Biochemist: The target is N-alpha-acetyltransferase 20 from jawed vertebrates.

Target sequence: MTSLRAFTCDDLFRFNNMCPQYGIPFYLQYLAHWPEYFIVAEAPGGELMGYIMGKAEGSVAREEWHGHVTALSVAPEFRRLGLAAKLMELLEEISEKKGGFFVDLFVRVSNQVAVNMYKQLGYSVYRTVLEYYSASNGEPDEDAYDMRKALSRDSEKKSIIPLPHPVRPEDIE

Starting minibinder: SILKERYDFLIKVLEEERKKGMSPEELSRIAKVRIRHILMYYKEGKLSKEEFEELVAMASKFVIDAEEFLKKLL

Structural biologist: Every structure and outcome here is a computer prediction, untested by experiment.

Biochemist: How does the binder fare with R6N/V33I/M40L?

Structural biologist: That variant is computed to be unfavorable, so the start remains the running best. In the binder's first helix, R6 forms a salt bridge with target D10 and lies against target F13, while second-helix V33 meets target L31 and A32, and M40 grazes target T8. The variant has no reliable placement, so its contacts are unknown, but short, neutral asparagine cannot supply that salt bridge.

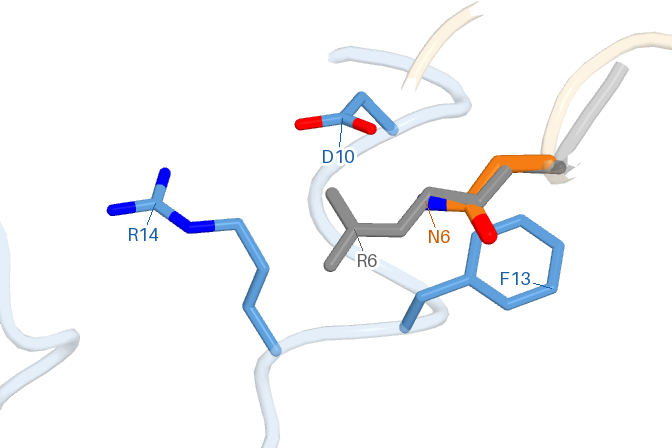
R6N near target D10, F13 and R14, overlaid on the earlier pose, with the old side chain gray, the new one orange and target residues blue. These views use one predicted model apiece and draw its polar contacts as dashes; the discussion ignores those that don't recur across predictions.

Biochemist: What about E26I/V33I/H37E?

Structural biologist: The combination is computed to be unfavorable. Along the binder's second helix, E26 hydrogen-bonds to target H33, while H37 touches target T8 and hydrogen-bonds to the backbone of target C9. The swaps change the chemistry at both sites, but the variant's position is too uncertain to show which change matters.

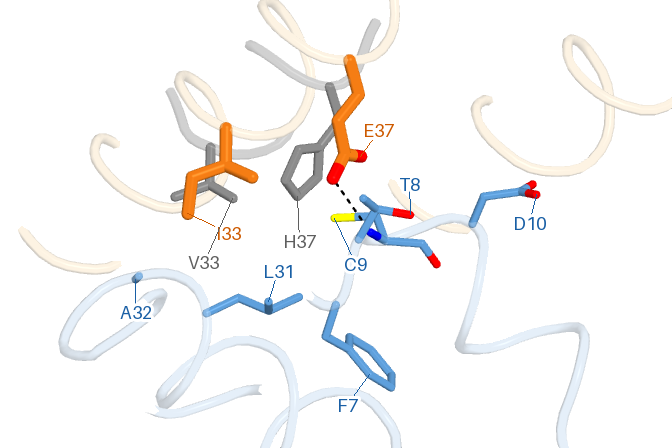
H37E and V33I with target T8, C9, D10, L31 and A32.

Biochemist: And L10M/E26Y/Y41Q?

Structural biologist: It is computed to be unfavorable, with no dependable docking. Binder L10 rests against target F13, and binder Y41 hydrogen-bonds to target T8 and contacts target D10. A more flexible methionine or the loss of the Y41 ring might loosen the fit, and tyrosine also changes what faces target H33.

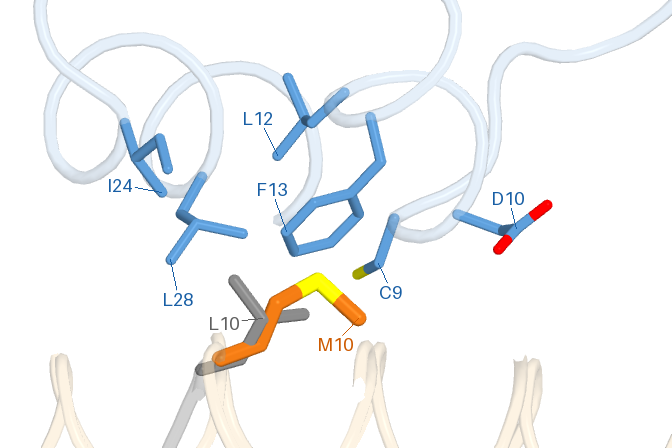
L10M overlaid on the earlier pose, near target C9, L12, F13 and I24.

Biochemist: Next is R6Q/E17A/E26D.

Structural biologist: These swaps are computed to be unfavorable together, and the binder's position is unresolved. Glutamine lacks the charge that pairs with target D10. Alanine trims binder E17, which touches target P25, and aspartate shortens the reach toward target H33. Any of these could contribute.

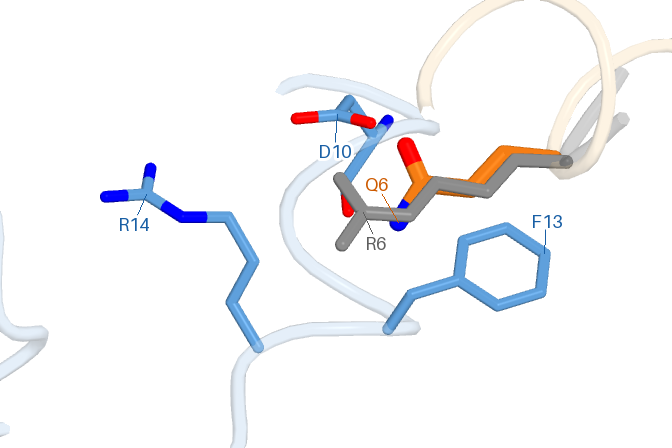
R6Q overlaid on the earlier pose, beside target D10, F13 and R14.

Biochemist: What happens with L3N/R6V/F9L?

Structural biologist: This first-helix variant is computed to be unfavorable. Originally, binder L3 touches target D10, and binder F9 sits against target F13 and I24. No trustworthy arrangement emerges, perhaps because the variant loses both the salt bridge and an aromatic ring suited to that nonpolar patch.

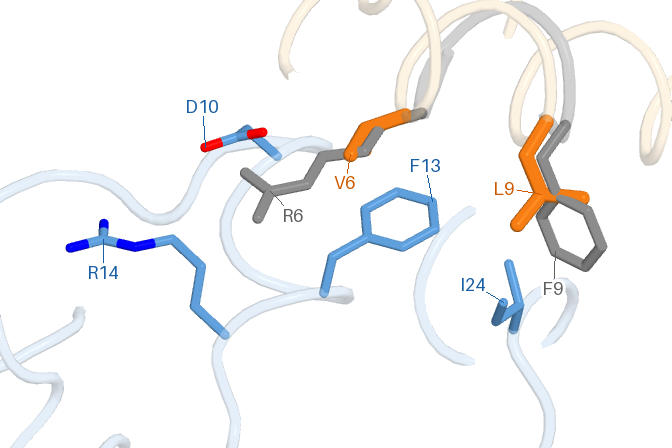
R6V and F9L overlaid on the earlier pose, near target D10, F13 and I24.

Biochemist: How about Y7I/F9Y/E17F?

Structural biologist: The set is computed to be unfavorable. It removes the binder ring touching target C9, adds a hydroxyl near target F13 and I24, and puts a bulky ring where E17 meets target P25. These might fit poorly, though the placement is too doubtful to tell.

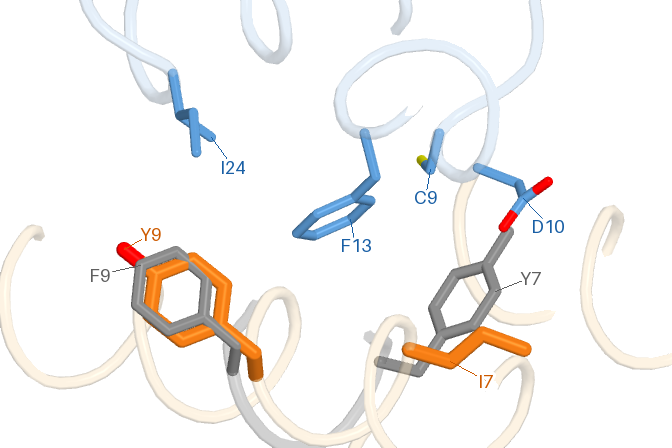
F9Y and Y7I overlaid on the earlier pose, by target C9, F13 and I24.

Biochemist: And the nonpolar swaps L10F/I30L/V33I?

Structural biologist: They are computed to be unfavorable. The original binder residues meet a nonpolar stretch of the target: L10 at F13, I30 at L28, and V33 at L31 and A32. The variant finds no clear seat, which suggests that shape matters as well as hydrophobicity.

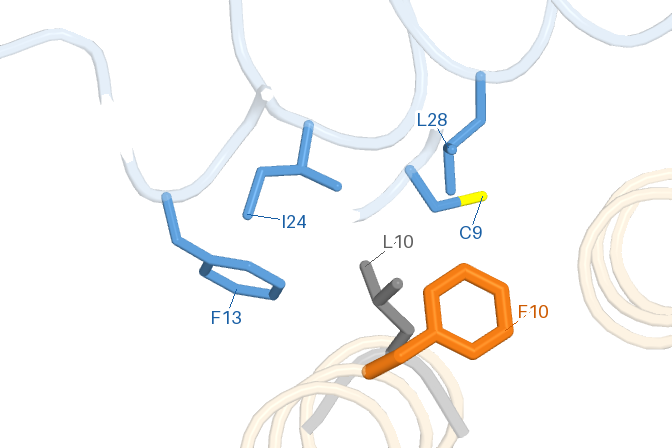
L10F among target C9, F13, I24 and L28.

Biochemist: What does E26I/V33I/H37Q give?

Structural biologist: The change is computed to be unfavorable. Isoleucine cannot keep the side-chain hydrogen bond from binder E26 to target H33, while glutamine could in principle bond to the target C9 backbone. As with glutamate at 37 in this combination, the docking is uncertain and the cause unclear.

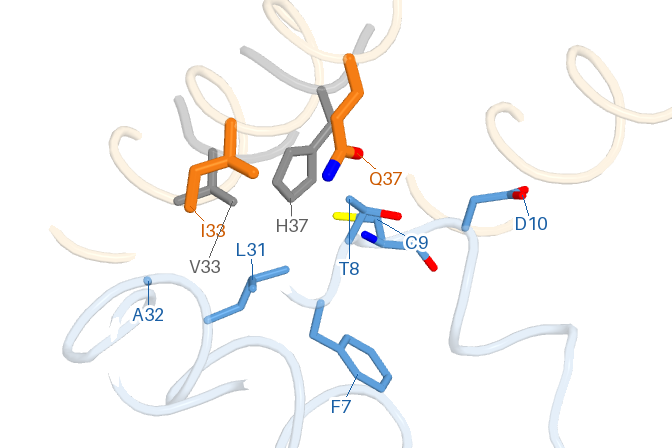
H37Q and V33I with target T8, C9, L31 and A32.

Biochemist: Then R6I/Y7F/L10A?

Structural biologist: That trio is computed to be unfavorable and yields no credible binding arrangement. It strips the charge facing target D10, the hydroxyl of the tyrosine beside target C9, and most of the side chain against target F13. The first helix plausibly has less to hold on with.

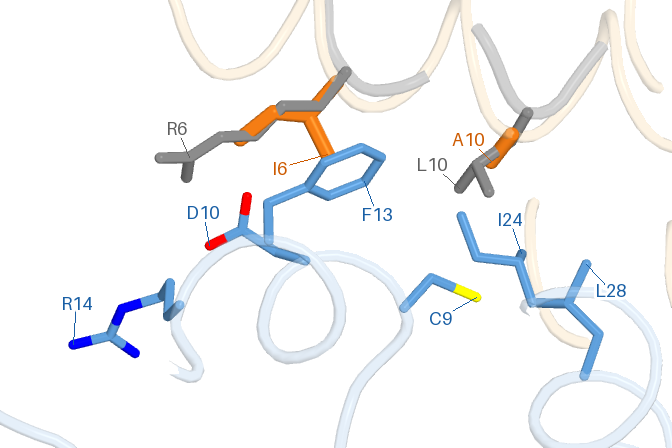
R6I and L10A overlaid on the earlier pose, near target C9, D10 and F13.

Biochemist: How does R6E/V13L/V33L compare?

Structural biologist: Against the start, it is computed to be unfavorable, and its contacts cannot be read. Glutamate could repel target D10, which arginine attracts. The leucines add bulk where binder V13 meets target I24 and P25, and where binder V33 meets target L31 and A32.

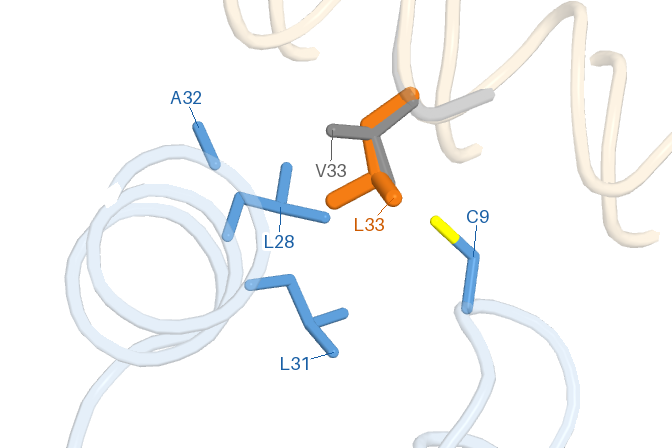
V33L overlaid on the earlier pose, beside target L28, L31 and A32.

Biochemist: And L3F/V33I/H37Q?

Structural biologist: This variant is computed to be unfavorable. It enlarges the binder residues next to target D10 and L31 and replaces the histidine bonded to the target C9 backbone. With its placement in doubt, the contacts offer no explanation.

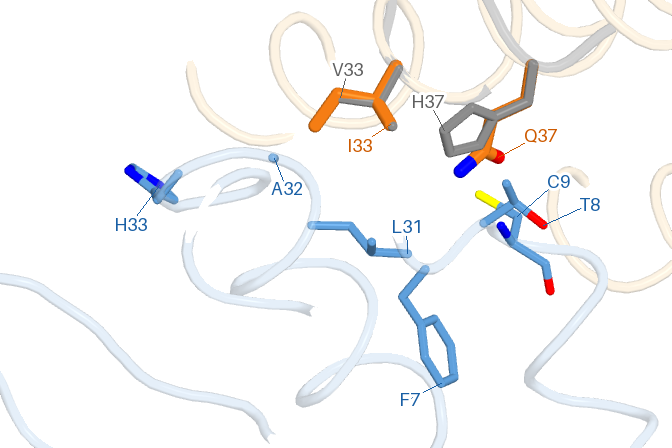
V33I and H37Q overlaid on the earlier pose, near target T8, C9, L31 and A32.

Biochemist: What about E26I/H37E/I38A?

Structural biologist: It is computed to be favorable by a large margin and becomes the running best. Binder I26 lies against target H33 without the old hydrogen bond. Binder E37 touches target T8 and C9 and keeps the C9 backbone bond, despite the like charge of target D10 nearby. Position 38 has no steady target contact before or after. Binder R29 gains a hydrogen bond to the target A32 backbone, while binder V33 loosens its contacts and Y41 loses its bond to target T8.

The earlier E26I/V33I/H37E differs at both 33 and 38, so no single swap earns the credit. Alanine might help indirectly, by altering how the helices settle.

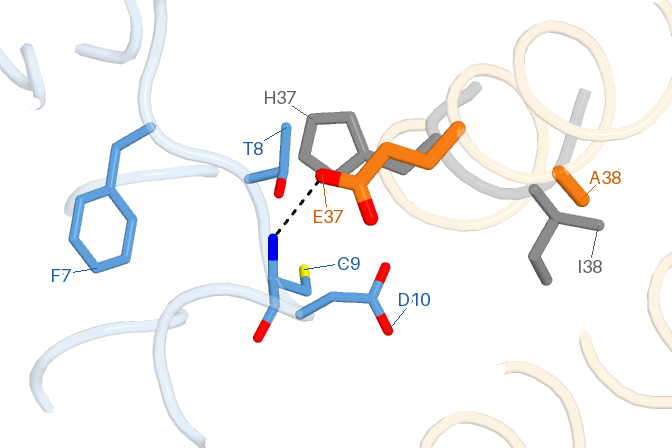
H37E and I38A with target F7, T8, C9 and D10.

Biochemist: On that design, what does L3A/E37Q/Y41K do?

Structural biologist: It is computed to be strongly unfavorable, so the running best stands. In that design, binder L3 only brushes target D10, Y41 hydrogen-bonds to it, and E37 holds the target C9 backbone. Removing an acid and adding a lysine near target D10 looks electrostatically sensible, yet the variant cannot be placed reliably. Local fit may matter more than charge here.

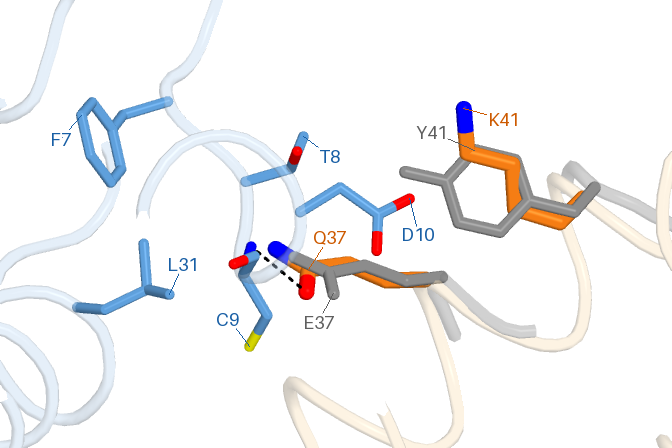
E37Q and Y41K near target T8, C9 and D10.

Biochemist: And I2E/V33I/R34M?

Structural biologist: A large change, computed to be favorable, makes this the running best, with the earlier E26I/H37E/I38A retained. Binder I33 sits against target L31, which valine only skims. Binder M34 gives up arginine's salt bridge with target D10 and just grazes target C9. Position 2 has no steady target contact either way.

Binder L3 and Y7 now press against target D10 and C9 respectively, and Y7 hydrogen-bonds to the D10 backbone, although R6 loses some packing against D10. The first helix may be seating better, but the swaps cannot be separated. V33I also appears in several unfavorable variants, so its neighbors probably matter.

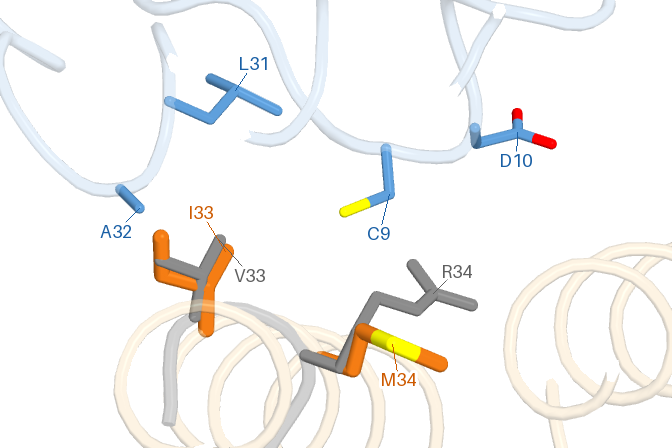
V33I and R34M with target C9, D10, L31 and A32.

Biochemist: What comes of L10F/V13T/I26L?

Structural biologist: The variant is computed to be strongly unfavorable and is not kept. Binder F10 reaches target L12 and I24, beyond leucine's contacts with target C9 and F13. Binder L26 adds target Q29 to H33, and Y41 regains its bond to target T8. However, polar T13 only skims target P25, where valine sits snugly, and binder M22 and R29 lose their packing against target Q29 and A32. The larger ring may shift the binder, or threonine may suit the nonpolar surface poorly.

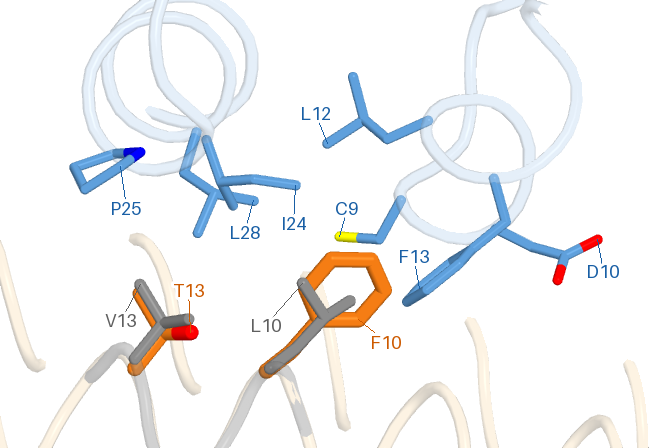
L10F and V13T among target C9, L12, F13, I24 and P25.

Biochemist: Which design is best overall?

Structural biologist: The one carrying I2E/E26I/V33I/R34M/H37E/I38A. It is computed to be far more favorable than the start, and its interface is predicted with confidence.

Final sequence: SELKERYDFLIKVLEEERKKGMSPEILSRIAKIMIREALMYYKEGKLSKEEFEELVAMASKFVIDAEEFLKKLL

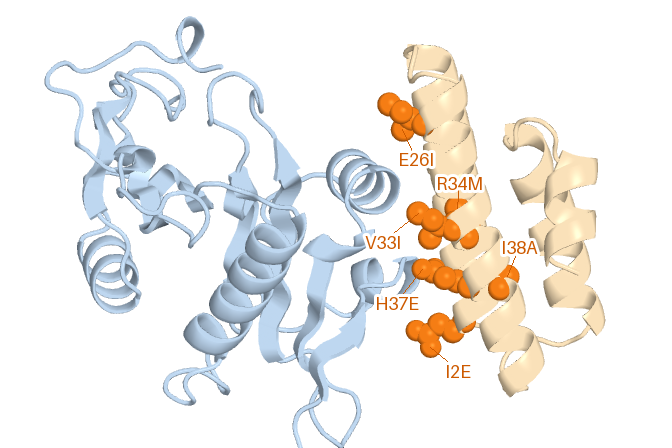
The final complex, with the target pale blue, the binder pale orange and side chains that differ from the start as orange spheres.

Biochemist: So what does this target want from a binder?

Structural biologist: The predictions favor nonpolar side chains of the right size: binder F9 and L10 against target F13, V13 at target P25, and isoleucines at 26, 30 and 33 against target H33, L28 and L31. Binder L3, E17 and M22 add contacts with target D10, P25 and Q29. Polar anchors complete the interface. Binder R6 pairs with target D10, while Y7, R29 and E37 hydrogen-bond to the target backbone at D10, A32 and C9. Small A38 and acidic E2 accompany these without steady target contacts.

The predictions argue against combinations that replace binder R6, alter F9 or L10, or make position 13 bulkier or polar, though no swap is assessed alone. They also caution against simply adding contacts or positive charge around target D10, since the best design keeps an acid at 37 and drops the arginine at 34.